The target is a NUDIX hydrolase from unclassified Cenarchaeum.

Target sequence: MFERDKKFQGKVLGLSIYDGVLGERRIRREIIEHPGAAAILAIDNKENIIMVNQYRFPHGNVLEIPAGTLEKNEDPLECARRELQEETGYIAESIKPLLSFYPSIGYNTEIIHCFVATGLTFTKTNLDEDEILSVEAYPLDDVISMICNGKIQDSKTICSVLMYSSATSV

Starting minibinder sequence: EEEEAKLREELEARFREKLKEVLKIKIKKDTDVRIMAKKKGYLFEVEFEVTPEGKPVVIREELRKV

The predicted pose of the binder on its target:
Amino acid sequence: MFERDKKFQGKVLGLSIYDGVLGERRIRREIIEHPGAAAILAIDNKENIIMVNQYRFPHGNVLEIPAGTLEKNEDPLECARRELQEETGYIAESIKPLLSFYPSIGYNTEIIHCFVATGLTFTKTNLDEDEILSVEAYPLDDVISMICNGKIQDSKTICSVLMYSSATSV
Amino acid sequence: EEEEAKLREELEARFREKLKEVLKIKIKKDTDVRIMAKKKGYLFEVEFEVTPEGKPVVIREELRKV
Repeated sequence: MFERDKKFQGKVLGLSIYDGVLGERRIRREIIEHPGAAAILAIDNKENIIMVNQYRFPHGNVLEIPAGTLEKNEDPLECARRELQEETGYIAESIKPLLSFYPSIGYNTEIIHCFVATGLTFTKTNLDEDEILSVEAYPLDDVISMICNGKIQDSKTICSVLMYSSATSV
Repeated sequence: EEEEAKLREELEARFREKLKEVLKIKIKKDTDVRIMAKKKGYLFEVEFEVTPEGKPVVIREELRKV
């Protein structure tokens, strides 16, 4: 069994060192502990993908699908519903699982749960204090083009868009 | 009041900065864009379209307490 030594605990993530024996080999692992996230591929009635233009320190402004970190004991589907409304102002008639993945499985416990949301109705947003963002709609083909030419580098956006595109092409 | 007017000016400045970043991305004709900023319980929201020439045309602009 492994001994866990927590080195840091922040608001969002923790860092722990696991030290132990696996078979005959002594091993040591550096693990980032993250509560997980939900991401939402929201599709409007014109078949456009709803994106947010968001500042991501230290990278600058990036284009990505709406997403947020799970709150304590929060179901990923409820997180997806909440984050979609908070960031874009939309509520959806249907939210269904699309995929889940580890963005960095070698050292990070984070799982990102991705959903497809349809039947969108605008209500109102719930931004945090001092927050600024934009909500933008793009045709699927334009989003795929931006992924292919490197203008979109966000993993949850890439994975969700390409998974969705692959599933609907059959 | 003077405090609300100063807050509006600050939020408009933030809007202009964000608009510059949004326009760096090539936005398709007839795509609606919303830029939103919040400060001290006020929400500033501008909804606009981008013409083929790349010029923003405002559909709706609102400042409200939330």

All structures and effects on binding here are computed, not measured, and reflect how a structure prediction model judges the interface.

## Round 1: Lys28 and Asp30

Q: What do K28A and D30E do in the loop before the binder's first strand?

A: The predicted effect is neutral, and the starting design remains the current lead. Ala28 still touches target Asp142 but lacks lysine's salt bridge to it, which suggests that this charge pair is dispensable. Glu30 finds no lasting partner on the target.

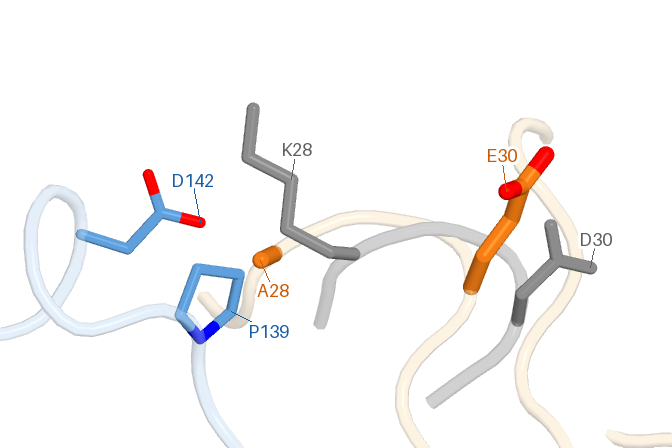
K28A and D30E near target Pro139 and Asp142, with old side chains gray, new ones orange and target residues blue. Only one of the repeated predictions is pictured each time, with dashes for its possible hydrogen bonds; the text counts only contacts that most of the models share.

## Round 2: Ala37 and Lys39

Q: How do A37F and K39A fare in the binder's first strand?

A: The variant underperforms in silico. Ala37 normally rests against target Ile132, and Lys39 forms a salt bridge with target Asp130. The variant cannot be placed reliably, so crowding by phenylalanine and loss of the charge pair are both only possible causes.

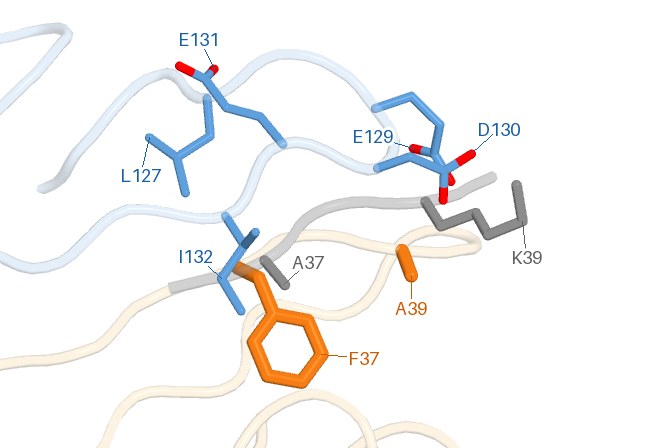
A37F and K39A with target Asp130, Glu131 and Ile132.

## Round 3: Lys28 and Leu63

Q: What follows from K28G in the binder's loop and L63F in its third strand?

A: Predicted affinity is about the same, and neither mutation is kept. Gly28 gives up contact with target Asp142, again suggesting that the salt bridge matters little. Neither leucine nor phenylalanine at binder position 63 engages the target consistently.

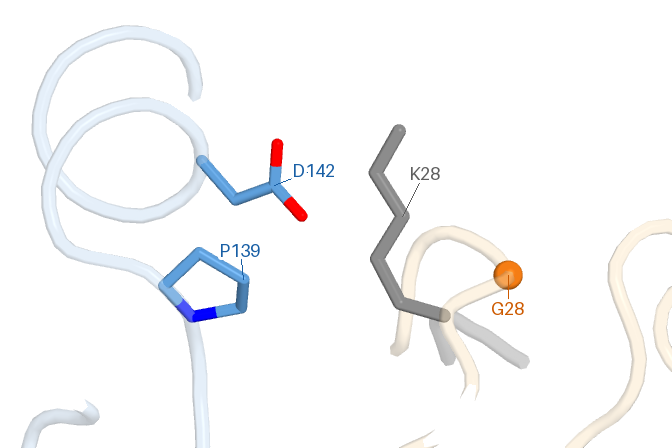
K28G beside target Pro139 and Asp142.

## Round 4: Arg14 and Lys38

Q: What happens with R14L in the binder's helix and K38M in its first strand?

A: Predicted affinity decreases, and the binding mode becomes uncertain. In the current lead, Arg14 and Lys38 hydrogen-bond to the backbones of target Asp130 and Leu127, respectively. Leucine and methionine side chains cannot donate such bonds, so either mutation could be responsible.

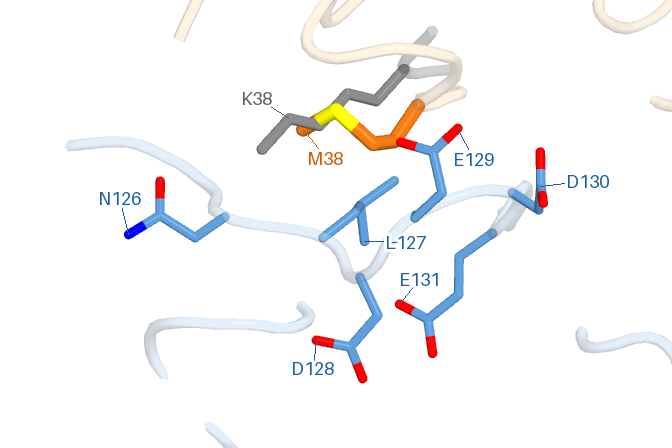
K38M against the target stretch from Asn126 to Glu131.

## Round 5: Ala37 and Gly41

Q: How does the binder respond to A37Y in its first strand and G41N in the following loop?

A: The predicted effect is negative, with no dependable placement on the target. Gly41 only grazes target Glu129 in the current lead, whereas Ala37 sits against target Ile132. As in round 2, an aromatic ring may be too large here, though neither round isolates it.

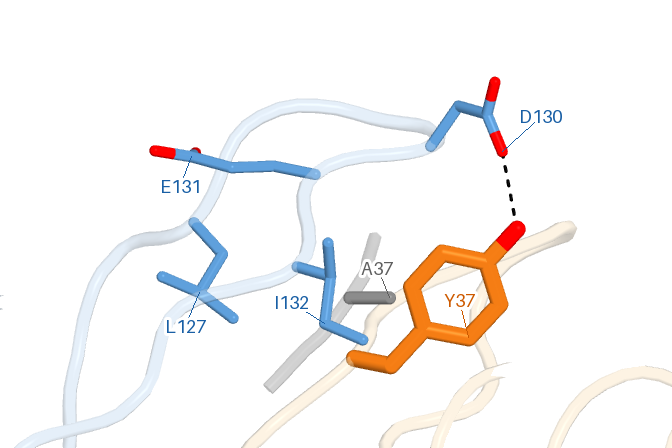
A37Y near target Leu127, Asp130 and Ile132.

## Round 6: Thr31 and Lys38

Q: What comes of T31V and K38R, at opposite ends of the binder's first strand?

A: The variant outperforms in silico and becomes the current lead. Thr31 touches target Ala137 and hydrogen-bonds to its backbone, while Val31 instead lies against target Tyr138, whose ring suits a nonpolar neighbour. Arg38 preserves lysine's hydrogen bond to target Leu127 and the backbone pairing with target Asp130 and Glu131. Either mutation may supply the gain.

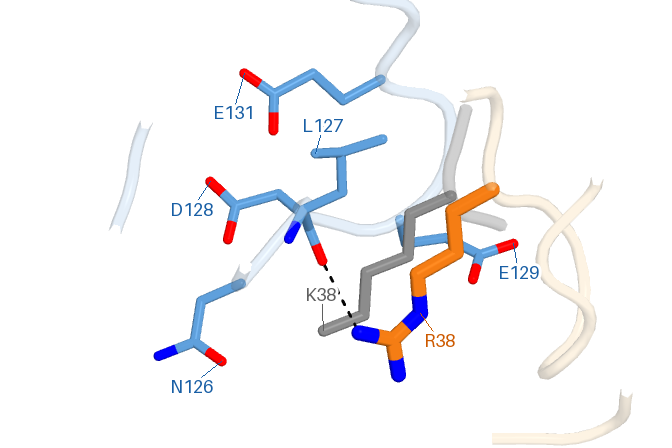
K38R beside target Leu127, Asp128 and Glu129.

## Round 7: Lys18, Lys24 and Ile25

Q: What is the effect of K18I and K24H in the binder's helix, with I25H just beyond it?

A: The variant ties in silico and is not adopted. Ile18 trades lysine's hydrogen bonds to target Asn53 and Asn61 for contact with target Glu136. His24 gains a backbone hydrogen bond to target Lys151, and His25 exchanges target Leu63 for Met146 while retaining Tyr138. Gains and losses appear to cancel.

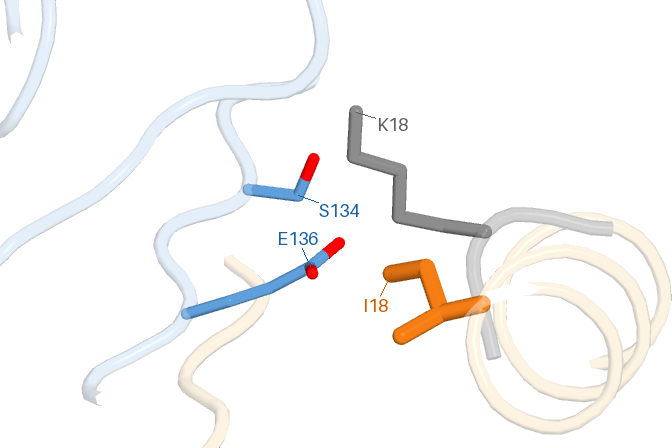
K18I near target Ser134 and Glu136, with the old binder laid onto the new pose.

## Round 8: Met36 and Ile59

Q: How do M36A in the binder's first strand and I59V in its third perform?

A: Predicted affinity decreases sharply, and no trustworthy complex emerges. In the current lead, Met36 touches target Thr125 and pairs with the backbone of target Leu133, while Ile59 has no regular target partner. Both mutations trim nonpolar side chains, but the contacts do not establish the cause.

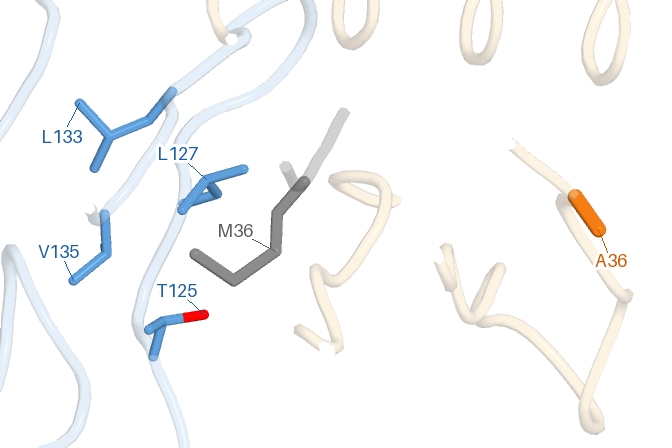
M36A near target Thr125, Leu133 and Val135, with the variant laid onto the earlier design's pose.

## Round 9: Lys29, Asp32 and Met36

Q: What if M36A comes instead with K29S in the binder's loop and D32L in its first strand?

A: The predicted effect is positive, and all three mutations enter the current lead. Ser29 settles against target Pro139, which lysine only brushes. Leu32 loses aspartate's salt bridge to target Lys46, and Ala36 loses contact with target Thr125, yet their backbone pairing with target Ala137 and Leu133 survives. Binder Arg34 regains its hydrogen bond to target Thr88 and its packing against target Val135.

Methionine is therefore not essential at position 36. The result in round 8 may reflect I59V or the different combination.

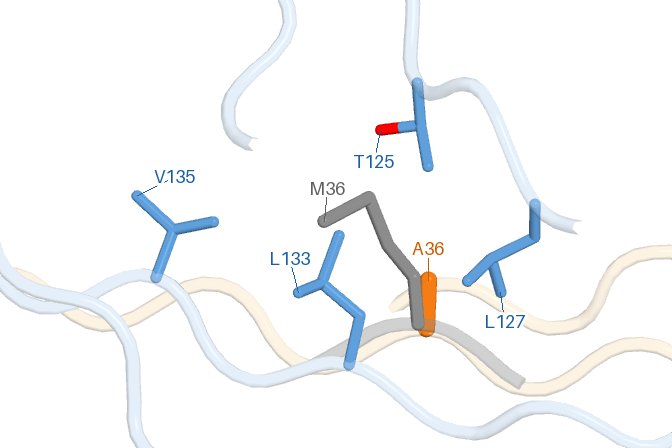
M36A among target Thr125, Leu127, Leu133 and Val135.

## Round 10: Val22, Lys39 and Lys40

Q: What results from V22S in the binder's helix, plus K39R and K40H where its first strand ends?

A: The variant underperforms heavily in silico. Arg39 and His40 maintain the lysines' bonds to target Asp130 and Glu129, but Ser22 loses valine's contact with target Glu136. Binder Arg14, Lys18 and Glu21 also lose interactions, hinting that the small polar serine unsettles the helix, although it is not tested alone.

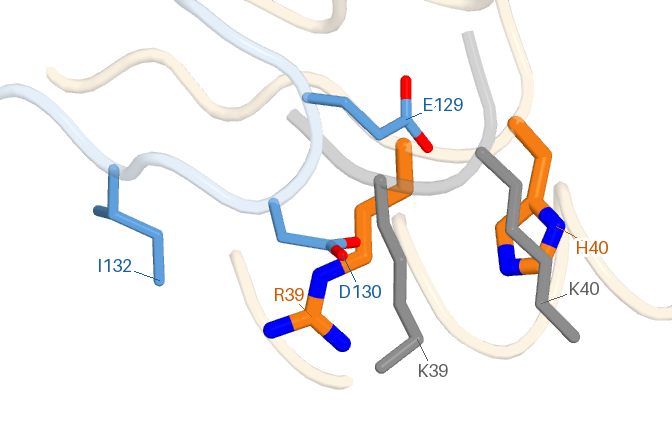
K39R and K40H beside target Glu129 and Asp130.

## Round 11: Lys28 and Asp30

Q: What do K28G and D30S do together in the binder's loop?

A: Predicted affinity decreases. Gly28 loses faint contacts with target Asp142 and Ser145, Ser30 just reaches target Pro139, and binder Arg38 loses a salt bridge to target Glu129. Since K28G is tolerated in round 3, D30S or the altered loop context may be the cause.

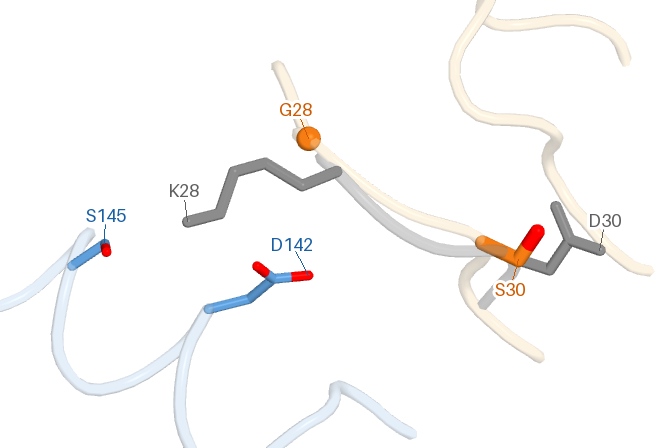
K28G and D30S near target Asp142 and Ser145.

## Round 12: Ile35 and Arg64

Q: How does the binder fare with I35F in its first strand and R64E in its third?

A: The predicted effect is strongly negative. Ile35 fits against target Ile132 and Ser134, while Phe35 retains only Ile132. Binder Arg14 and Lys18 lose hydrogen bonds to the target, perhaps because the ring displaces the helix. R64E reverses a charge and removes a light touch on target Thr125, so it may contribute.

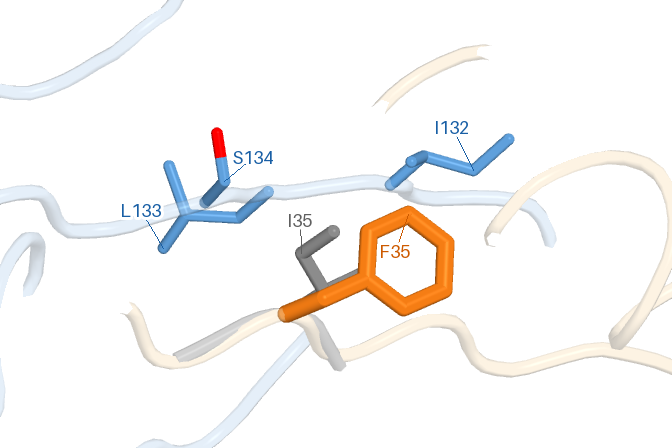
I35F against target Ile132, Leu133 and Ser134.

## Round 13: Phe15, Val33 and Glu45

Q: What happens when F15V in the binder's helix joins V33Y and E45K in its first and second strands?

A: Predicted affinity decreases steeply, leaving the complex unresolved. In the current lead, Phe15 skims target Ile132, Val33 meets target Glu136, and Glu45 hydrogen-bonds to target Thr125. Tyrosine could crowd the interface and lysine could break that bond, but the three effects cannot be separated.

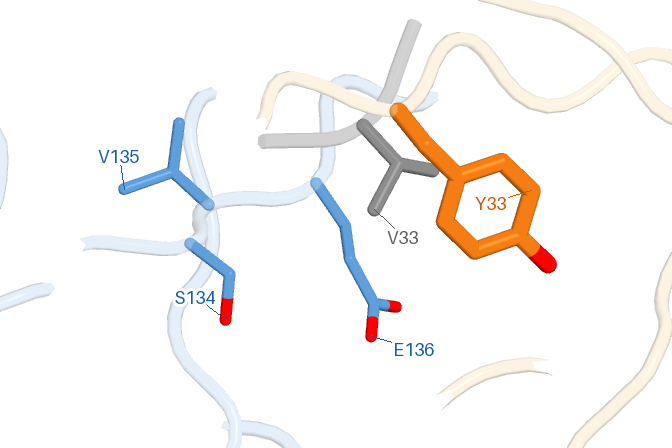
V33Y beside target Ser134, Val135 and Glu136.

## Round 14: Arg34, Ala36 and Arg38

Q: What is the effect of R34L, A36S and R38M along the binder's first strand?

A: The variant underperforms by a wide margin in silico. Backbone pairing persists at each position, but Leu34 loses the hydrogen bond to target Thr88, and Met38 loses both the hydrogen bond to target Leu127 and the salt bridge to target Glu129. This suggests that the arginines' long, charged side chains add something strand pairing cannot, although Ser36 may also matter.

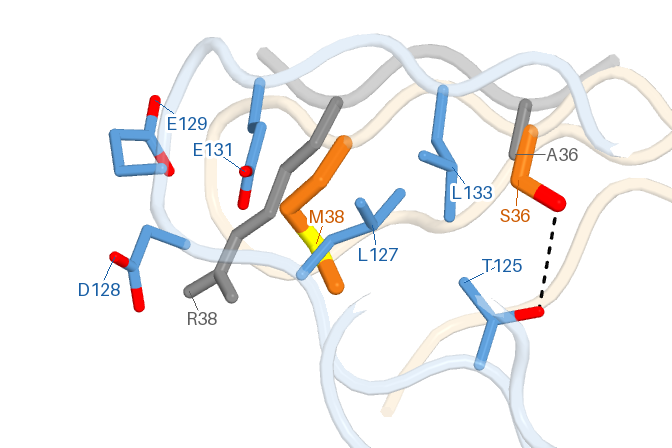
R38M and A36S with target Leu127, Asp128, Glu129 and Leu133.

## Round 15: Lys26 and Asp30

Q: How do the binder loop mutations K26A and D30S perform?

A: The predicted effect is large and negative. Neither original residue holds onto the target, and the replacements make only glancing contacts, Ala26 with target Met146 and Lys151, and Ser30 with target Pro139. These do not explain the drop. D30S, shared with round 11, is a suspect.

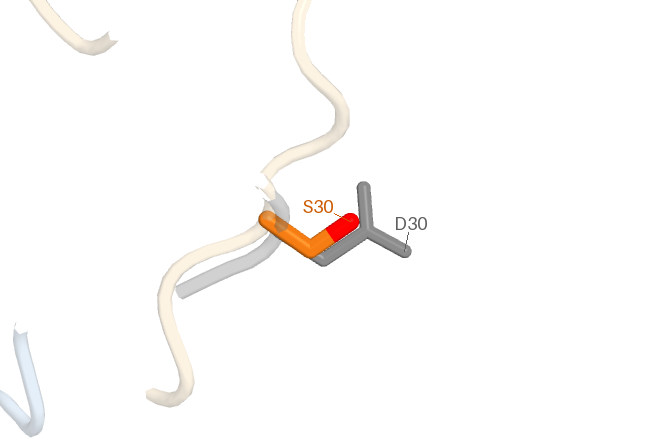
D30S, with no target residue close enough to be drawn.

## Round 16: Arg14 and Ile35

Q: What follows from R14Q in the binder's helix and I35R in its first strand?

A: Predicted affinity decreases greatly, and the binder has no convincing placement. Both original residues lie against target Ile132. Glutamine may be too short for arginine's bond to the backbone of target Asp130, while Arg35 would put a charge against a nonpolar side chain.

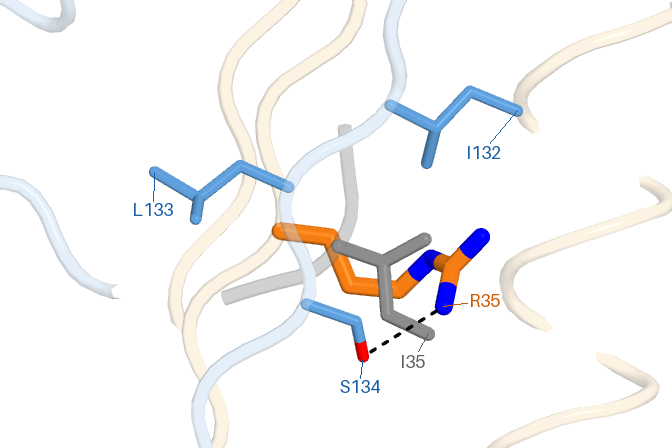
I35R near target Ile132, Leu133 and Ser134.

## Round 17: Arg14 and Glu21

Q: What do R14N and E21K do within the binder's helix?

A: The variant underperforms markedly in silico. Asn14 loses the bond to target Asp130 and scarcely reaches target Ile132, while Lys21 has less contact than glutamate with target Asn61. Binder Lys18 also loses hydrogen bonds to target Asn61 and the Asn53 backbone. A need for arginine's reach fits all three replacements at position 14, though none comes alone.

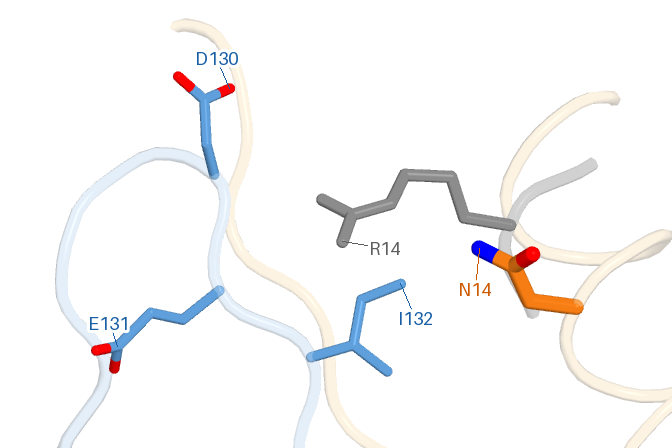
R14N near target Asp130, Glu131 and Ile132.

## Round 18: Phe15 and Glu17

Q: How does the binder respond to F15I and E17A in its helix?

A: Predicted affinity increases, and both mutations are kept. Ile15, like phenylalanine, only brushes target Ile132, and position 17 stays clear of lasting target contact. Binder Arg64 gains a hydrogen bond to the backbone of target Thr125, while binder Lys18, Glu21 and Ile25 shed interactions. The contacts offer no clear explanation, though alanine's preference for helices might help.

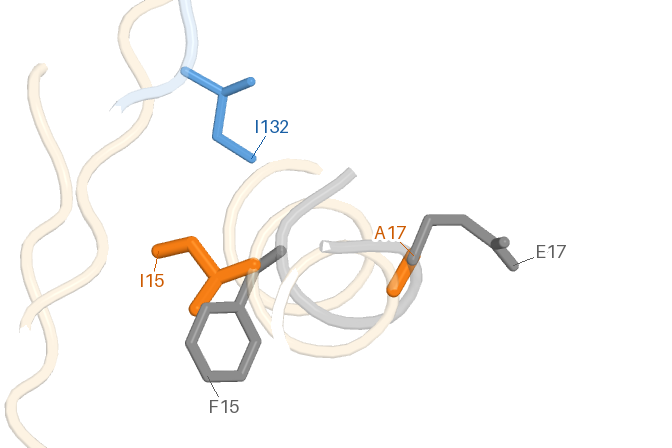
F15I and E17A with target Ile132.

## What the target wants

The best design comes from round 18 and far outperforms the start in silico. It carries F15I, E17A, K29S, T31V, D32L, M36A and K38R.

Final sequence: EEEEAKLREELEARIRAKLKEVLKIKIKSDVLVRIAARKKGYLFEVEFEVTPEGKPVVIREELRKV

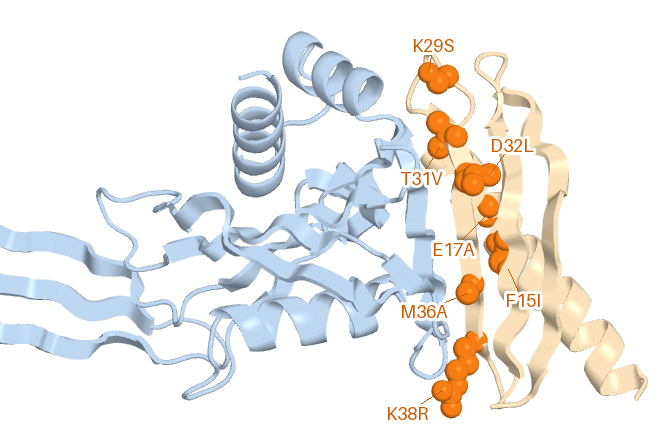
The whole final complex, with the target pale blue, the binder pale orange and side chains that differ from the start as orange spheres.

The predictions favor a binder strand whose backbone, at positions 32, 34, 36 and 38, pairs with the target between Asp130 and Ala137. Arginine suits position 34, reaching the backbone of target Thr88, and position 38, engaging target Leu127 and Glu129. The alternating positions favor modest nonpolar side chains: Val31 against target Tyr138, Val33 against target Glu136, and Ile35 and Ala37 against target Ile132.

In the binder's helix, the predictions favor Arg14 for its reach to target Asp130, and valine at 22 against target Glu136. Binder Lys18 bonds to target Asn53 and Asn61 but, like binder Lys28 and Met36, is replaceable in some combinations.

Judging from mutations made in groups, the changes to avoid are aromatic rings at binder positions 33, 35 and 37, a charge at 35, shorter side chains at 14, nonpolar ones at 34 and 38, and serine at 22 or 30.